The starting design was a 123-residue nanobody set against a bacterial nucleotidyltransferase domain-containing protein. Every complex described here was modelled, and every binding outcome is a prediction from those models, not a measurement.

Target: MIDKKDILKIKEQIASQFPAQKIILFGSQATGKADNRSDVDLLVISPIKGKRRNLMVEMNRALDSLNYAFDIVILTLEEFEVDRVIPGTIARYASQEGRVIYECP

Starting nanobody: EVQLVESGGGLVQAGGSLRLFCAASGFTFSEHVMSWLRQAPGKRREWVALIRPGGGTEYADSVKDRFTISRDNAKNTVSLQMNSLKPEDTAIYFCARLVPYKGHLQLLYTSYWGQGTQVTVSS

Folding the sequences together gives this model.
Amino acid sequence: MIDKKDILKIKEQIASQFPAQKIILFGSQATGKADNRSDVDLLVISPIKGKRRNLMVEMNRALDSLNYAFDIVILTLEEFEVDRVIPGTIARYASQEGRVIYECP
Amino acid sequence: EVQLVESGGGLVQAGGSLRLFCAASGFTFSEHVMSWLRQAPGKRREWVALIRPGGGTEYADSVKDRFTISRDNAKNTVSLQMNSLKPEDTAIYFCARLVPYKGHLQLLYTSYWGQGTQVTVSS
């Protein structure tokens, strides 16, 4: 299970380097079912300039100092608002089962 | 490569019916969740309905019991039967593919969106 100090570091590393609008922790880390091998699943709401895959790689690199495997999904705000009402999507699952760890004022 | 071509839109009076069609190519249609979305002027794109490979369906509350999504895997088409149409149903309608990603579904935002088909419901 990821602890509070590491959650704070995720917030700091992403919010300081990227125009992230929201970060949602989801999956087993959010539901309390994580074990030692569990990935840390993050949904990051952010503007995307250029290629989505490149932004995902850069965000993963920003978290390299933490001792977890991160799975990062990036959606724009518009994409998130569309997806979160669609049954079965990552955005809906994260909205219902996830924990918001950062939201830009 | 992937193509989604919407058709069947038009002008219809409130209370009327219309059937939309989407022709799909460039992927294994029968294995994918297919969806309809719509966008009214000045509004963001809104989810309408989806249909799973096995035929299971889900609908937005605003269209439930008025719209019926169906698919024909032999013809690679998805359809939307729209009954009891209201002026607020006026929009451009798009079909879309959802793909599996990390154990869930995701709209394929990096893939092709068609031009859509205009539905206009007059009062």

Numbering runs sequentially along each chain, with no antibody scheme. CDR3 made most of the contacts: Tyr101 lay against target Val73 and Ile90, Lys102 paired with target Asp71, and Tyr109 reached target Leu75, Glu79 and Asp83. The binder's Leu105 backbone hydrogen-bonded to target Gly88 and Ile90, while binder Trp47, Leu50 and Glu58 gathered around target Pro87. Each trial began from the parent, the best design up to that point.

## Trial 1: CDR2 and CDR3

After R52L+K102M+Q106M, predicted affinity was about the same, so the parent stayed. Binder Met102 gave up the salt bridge to target Asp71, but the pose shifted and framework Arg45 formed one with target Glu78, perhaps compensating.

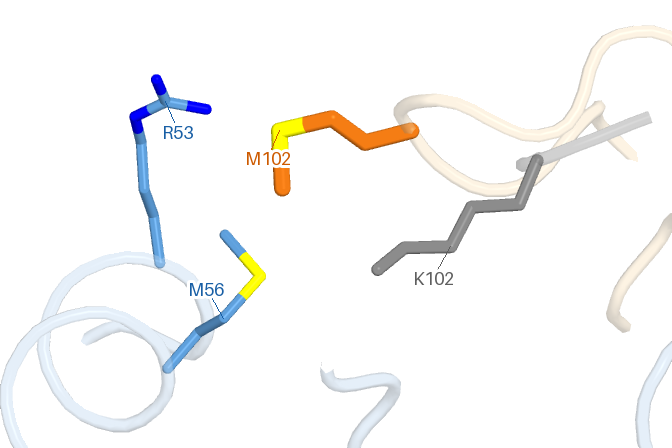
K102M near target Arg53 and Met56, with the old binder overlaid on the new pose (old side chain gray, new orange, target blue). Each close-up shows one of several predicted models, with close polar atoms joined by dashes; the text counts only contacts that most of the models share.

## Trial 2: Position 58

The E58L variant was predicted to bind less tightly than the parent. Leucine still rested on target Pro87, so the extra hydrophobicity bought no new partner, and binder Trp47 lost target Val85.

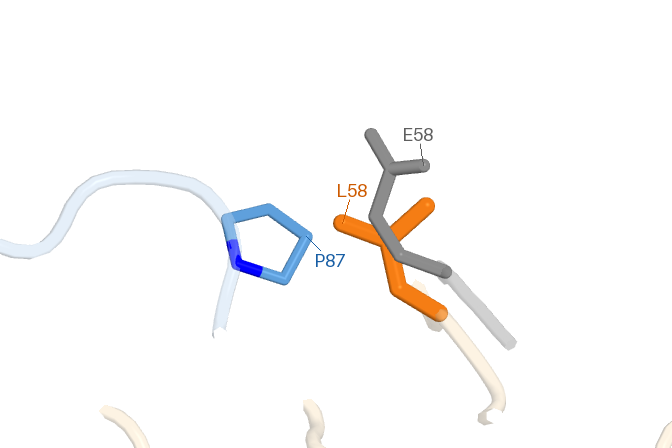
E58L beside target Pro87.

## Trial 3: Position 109

Relative to the parent, Y109W made a better predicted binder and was carried forward. Tryptophan kept the hydrogen bond to target Asp83, lost the one to Glu79, and exchanged Leu75 for Val82. The broader indole may have covered this helical surface better while still donating a hydrogen bond.

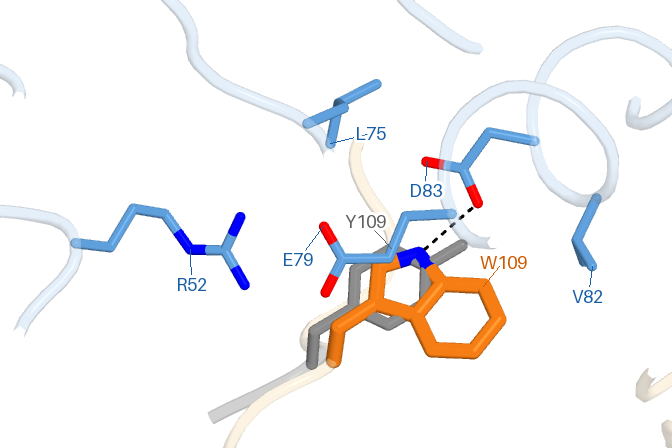
Y109W among target Arg52, Leu75, Glu79, Val82 and Asp83.

## Trial 4: Position 32

After H32Y, computed affinity was essentially unchanged, and the mutation was dropped. Neither side chain at this CDR1 position held any lasting contact with the target.

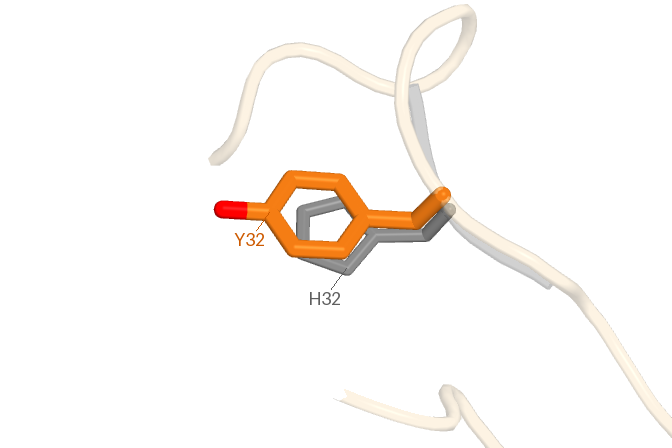
H32Y, with no target residue near enough to draw.

## Trial 5: CDR1 and CDR3

The H32D+L105P+W109H variant was predicted to bind about as tightly as the parent, which was retained. Binder Pro105, lacking an amide hydrogen, lost the backbone pairing, and His109 only grazed target Asp83. In the shifted pose, however, binder Leu108 bonded to target Gly88 and binder Leu107 covered target Ile90 and Tyr93, plausibly offsetting the losses.

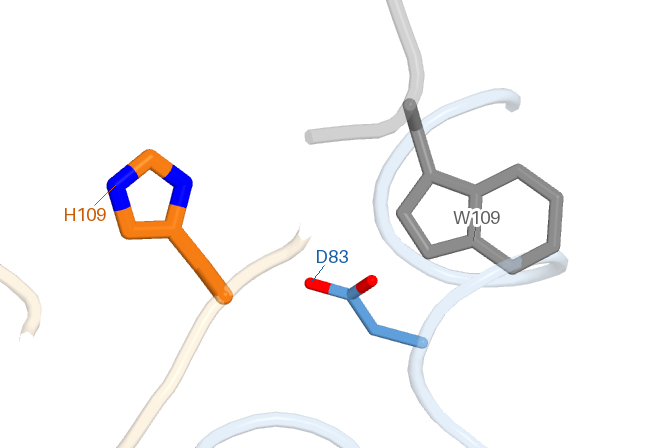
W109H near target Asp83, with the old binder overlaid on the new pose.

## Trial 6: Positions 50, 105 and 109

Relative to the parent, L50M+L105Y+W109N made a far poorer predicted binder. Binder Met50 and Tyr105 preserved their predecessors' contacts, whereas the small, polar Asn109 let go of the target helix. That is the likeliest cause, though it was not isolated.

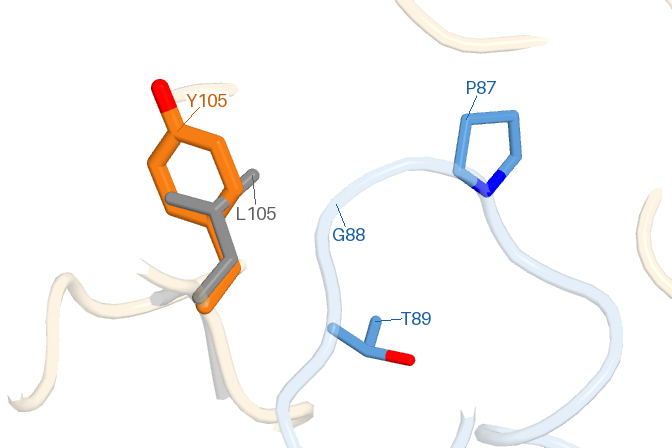
L105Y beside target Pro87, Gly88 and Thr89.

## Trial 7: Positions 104 and 109

After H104V+W109H, predicted affinity was lower. Binder Val104 still met target Ile90 and Tyr93. His109 kept the hydrogen bond to target Asp83 but fell short of Val82, suggesting that ring size mattered too.

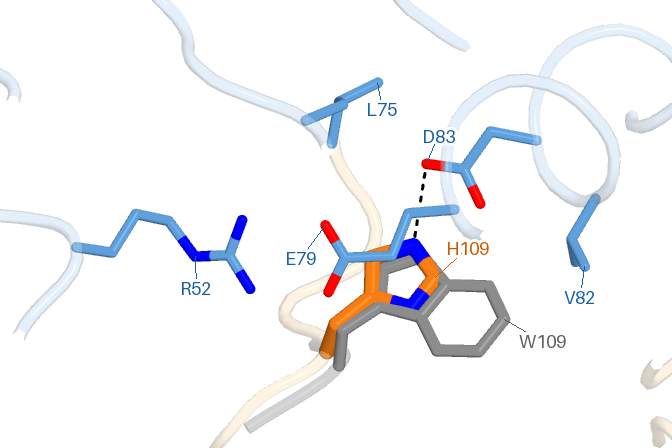
W109H among target Arg52, Leu75, Glu79, Val82 and Asp83.

## Trial 8: Positions 50 and 101

The L50W+Y101M variant was expected to bind less tightly than the parent. Binder Met101 retained target Val73 and Ile90, while Trp50 traded packing against target Pro87 for a hydrogen bond to its backbone. The pose moved, possibly to accommodate the indole.

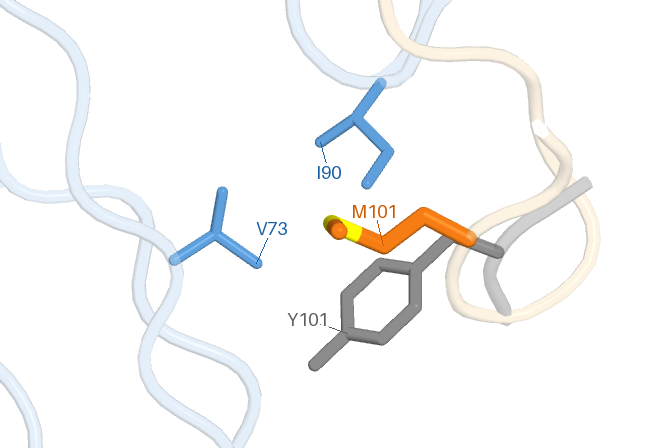
Y101M against target Val73 and Ile90.

## Trial 9: Positions 31 and 105

Relative to the parent, E31D+L105R made a better predicted binder, and both mutations were kept. Neither new residue held the target steadily, but CDR3 settled differently, with Leu108 taking over the backbone bonds to target Gly88 and Ile90. Binder Leu107 now covered target Ile90 and Tyr93, His104 bonded to target Asp41 and Asp71, and Trp109 lay against target Arg52, Leu75 and Glu79.

Binder Lys102 lost its salt bridge, while framework Arg44 gained one with target Glu81. The benefit probably came from this rearrangement, although neither mutation can be credited alone.

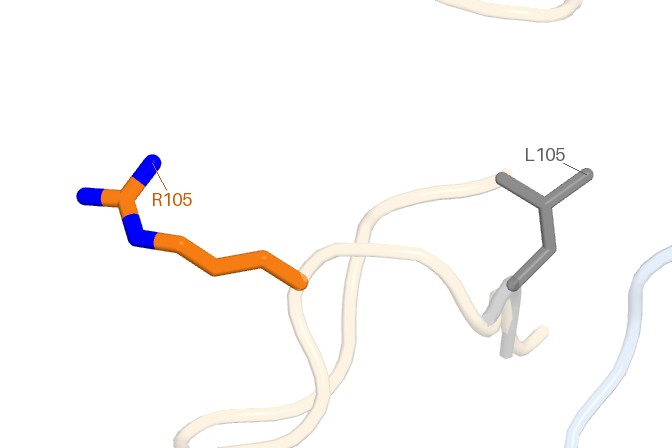
L105R, with the old binder overlaid on the new pose and no target residue near enough to draw.

## Trial 10: Position 109

After the reversion W109Y, modelled affinity was lower. Tyrosine merely brushed target Leu75 and Asp83, apparently too small to span the surface that tryptophan covered in this pose.

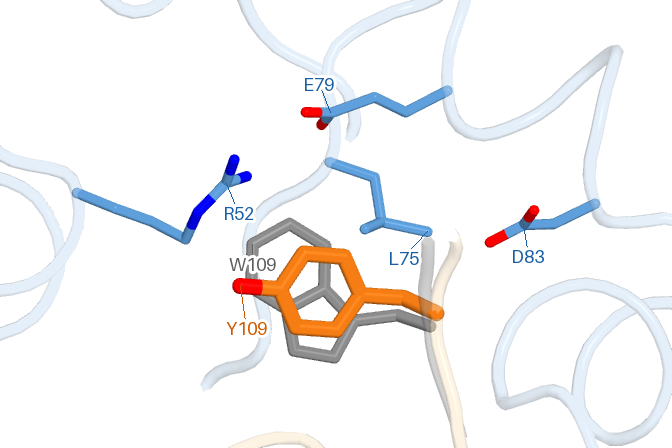
W109Y near target Arg52, Leu75, Glu79 and Asp83.

## Trial 11: Positions 107 and 109

The L107G+W109H variant was predicted to bind less tightly than the parent. Glycine removed the side chain covering target Ile90 and Tyr93, and histidine scarcely reached target Leu75 and Asp83. Either loss of packing could have been responsible.

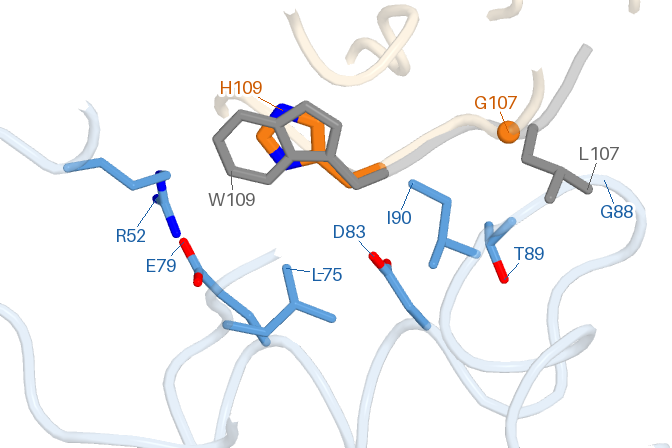
L107G+W109H with target Arg52, Leu75, Glu79, Asp83 and Ile90.

## Trial 12: Positions 102, 107 and 109

Relative to the parent, K102G+L107G+W109H made a poorer predicted binder. Binder Lys102 was already disengaged, so the result probably reflected the same lost packing at 107 and 109.

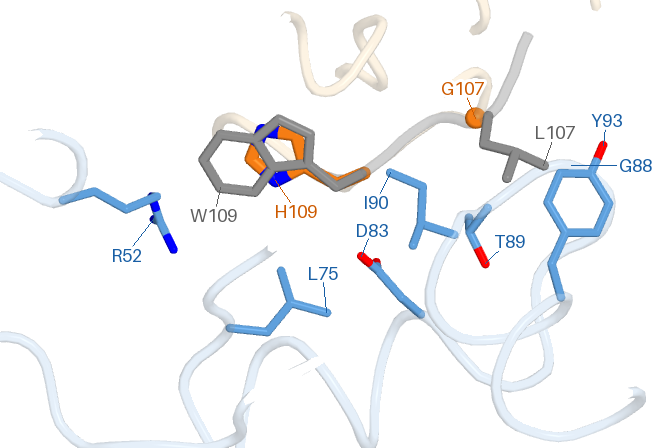
L107G+W109H with target Arg52, Leu75, Asp83, Ile90 and Tyr93.

## Trial 13: Positions 50, 101 and 108

After L50H+Y101P+L108F, predicted affinity was far lower. Binder Phe108 lost the backbone bonds to target Gly88 and Ile90, and Pro101 retained only target Ile90. Framework contacts with target Glu81 and Val82 also went, so the damage appeared widely spread.

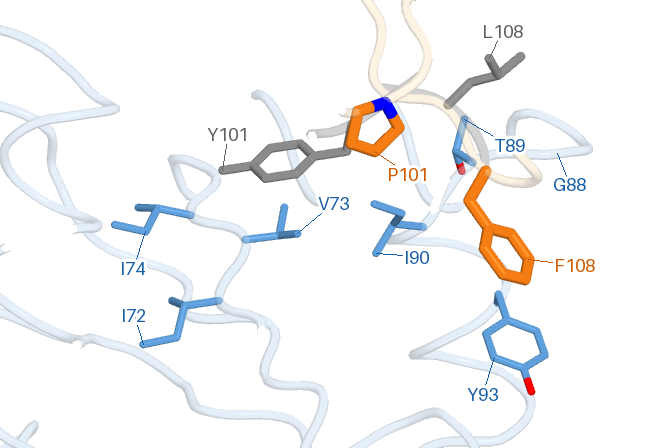
L108F and Y101P with target Val73, Ile74, Gly88, Thr89 and Ile90.

## Trial 14: Position 101

The Y101Q variant was computed to bind less tightly than the parent. The pose shifted, and glutamine kept target Ile90 but lost target Arg52, Val73 and the hydrogen bond to the Ile74 backbone. A flexible, polar side chain seemed ill suited to this largely hydrophobic patch.

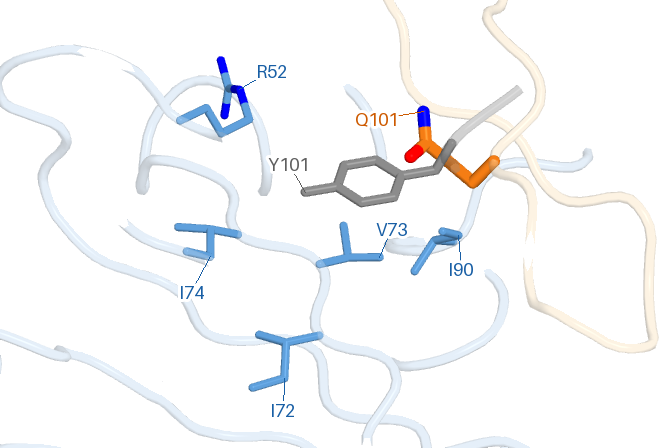
Y101Q among target Arg52, Ile72, Val73, Ile74 and Ile90.

## Trial 15: Position 110

Relative to the parent, T110Y made a much poorer predicted binder. Threonine had held target Asp83 through both backbone and side-chain hydrogen bonds. Tyrosine lost both and only skimmed target Arg52 in a shifted pose, presumably too bulky for the site.

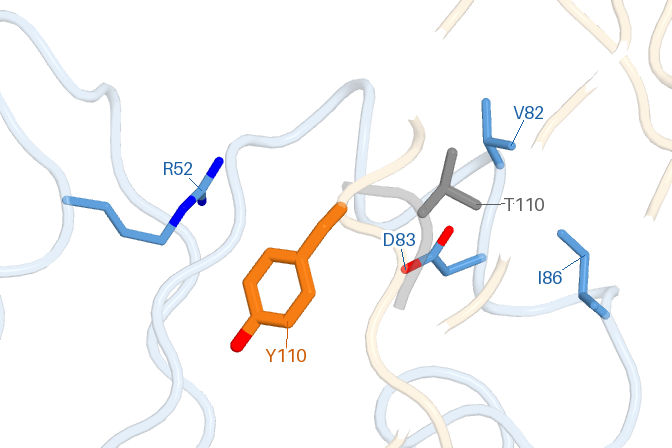
T110Y near target Arg52, Val82, Asp83 and Ile86.

## Trial 16: Positions 104, 107 and 108

After H104I+L107F+L108T, predicted affinity fell sharply. Binder Ile104, with no side-chain donor for target Asp41 or Asp71, disengaged. The backbone pairing slipped from binder position 108 to Phe107 as the pose moved, so blame is hard to apportion.

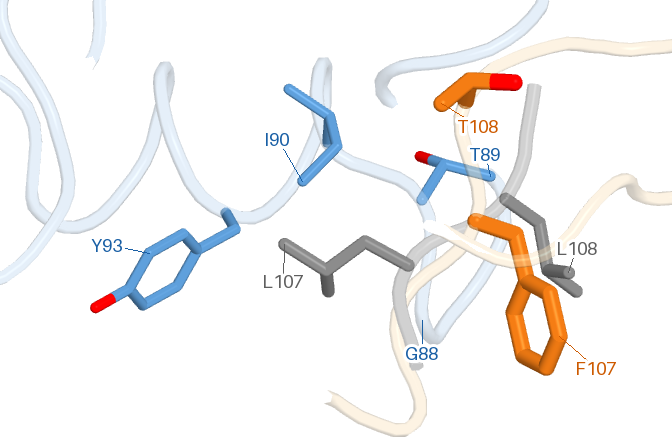
L107F+L108T beside target Gly88, Thr89, Ile90 and Tyr93.

## Trial 17: Positions 52, 101 and 104

The R52W+Y101V+H104Y variant was predicted to bind more tightly than the parent, and replaced it. Binder Tyr104 kept target Phe26 and the Asp41 hydrogen bond, exchanging Asp71 and Ile90 for Val73. Binder Val101 lost target Arg52 and Ile74 but held Val73 and Ile90, while binder Trp52 only grazed target Pro87. A smaller residue at 101 may have made room for the larger ring at 104, but the contributions were not separated.

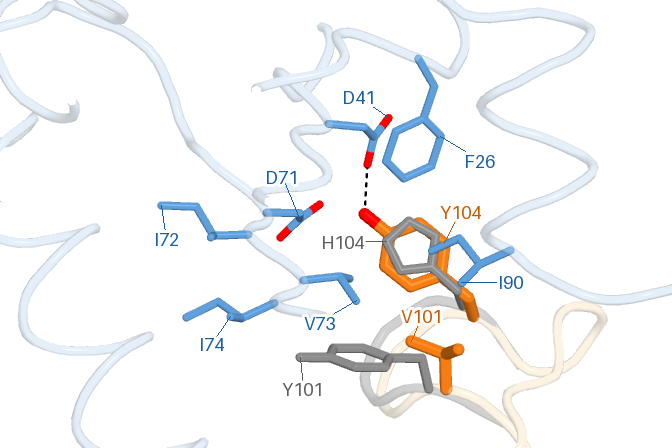
H104Y and Y101V with target Phe26, Asp41, Asp71, Val73 and Ile90.

## Trial 18: Position 110

Relative to the parent, T110N made a poorer predicted binder. Asparagine preserved both kinds of hydrogen bond to target Asp83 and also rested against it, so the contacts do not explain the loss.

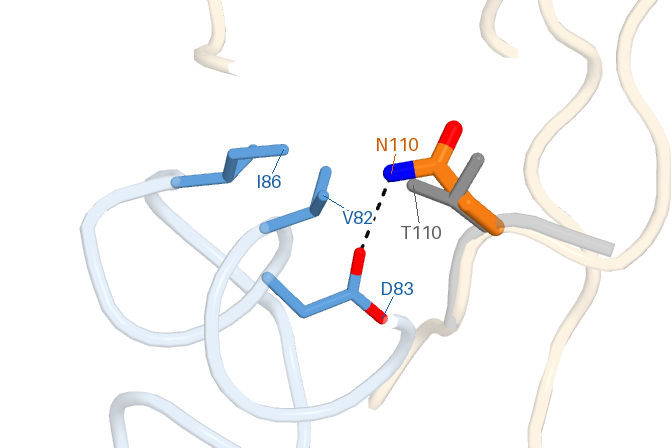
T110N beside target Val82, Asp83 and Ile86.

## Trial 19: Positions 33, 107 and 109

After V33E+L107G+W109K, computed affinity was far lower. Binder Lys109 formed a salt bridge with target Glu79 but brought its positive charge close to target Arg52. Binder Gly107 gave up the packing on target Ile90 and Tyr93, and Glu33 hardly reached target Pro87. Repulsion and lost packing probably outweighed the new ion pair.

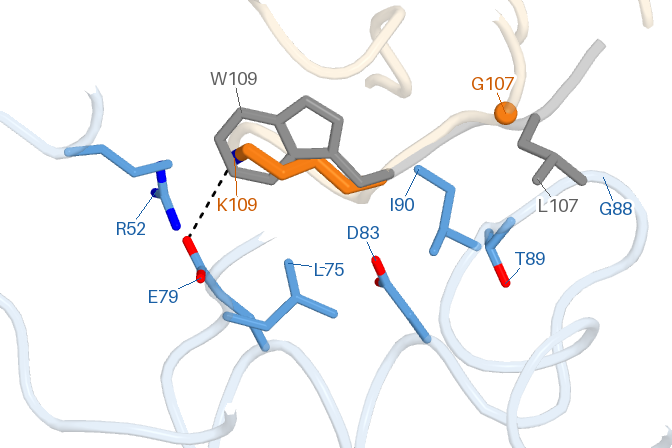
W109K and L107G with target Arg52, Leu75, Glu79, Asp83 and Ile90.

## What the target wants

The best design came from trial 17 and carried E31D+R52W+Y101V+H104Y+L105R+Y109W. It was predicted to bind far better than the start, with a confidently modelled interface.

Final nanobody: EVQLVESGGGLVQAGGSLRLFCAASGFTFSDHVMSWLRQAPGKRREWVALIWPGGGTEYADSVKDRFTISRDNAKNTVSLQMNSLKPEDTAIYFCARLVPVKGYRQLLWTSYWGQGTQVTVSS

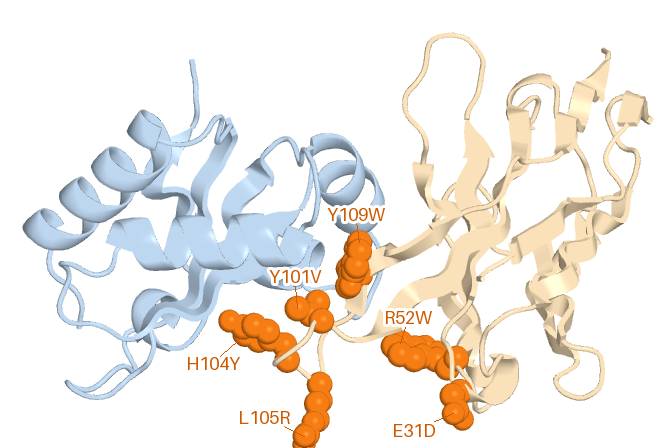
The final complex, with the target pale blue, the binder pale orange and side chains differing from the start as orange spheres.

The predictions favor a CDR3 that pairs its backbone with target Gly88 and Ile90, here through Leu108. Around that anchor they favor tryptophan at 109 across target Arg52, Leu75 and Glu79, threonine at 110 for target Asp83, and leucine at 107 over target Ile90 and Tyr93. Position 101 suits a hydrophobic side chain on target Val73 and Ile90, best seen as valine alongside Tyr104, whose ring meets target Phe26 and whose hydroxyl can bond to target Asp41. The framework completes the surface, with Trp47 on target Val85 to Pro87, and Arg44 and Arg45 pairing with target Glu81 and Glu78.

On the binder, the predictions disfavor smaller residues at 109, tyrosine or asparagine at 110, glutamine at 101 and leucine at 58. Glycine at 107 and replacements of Leu108 also fared badly, though only ever tried with other mutations.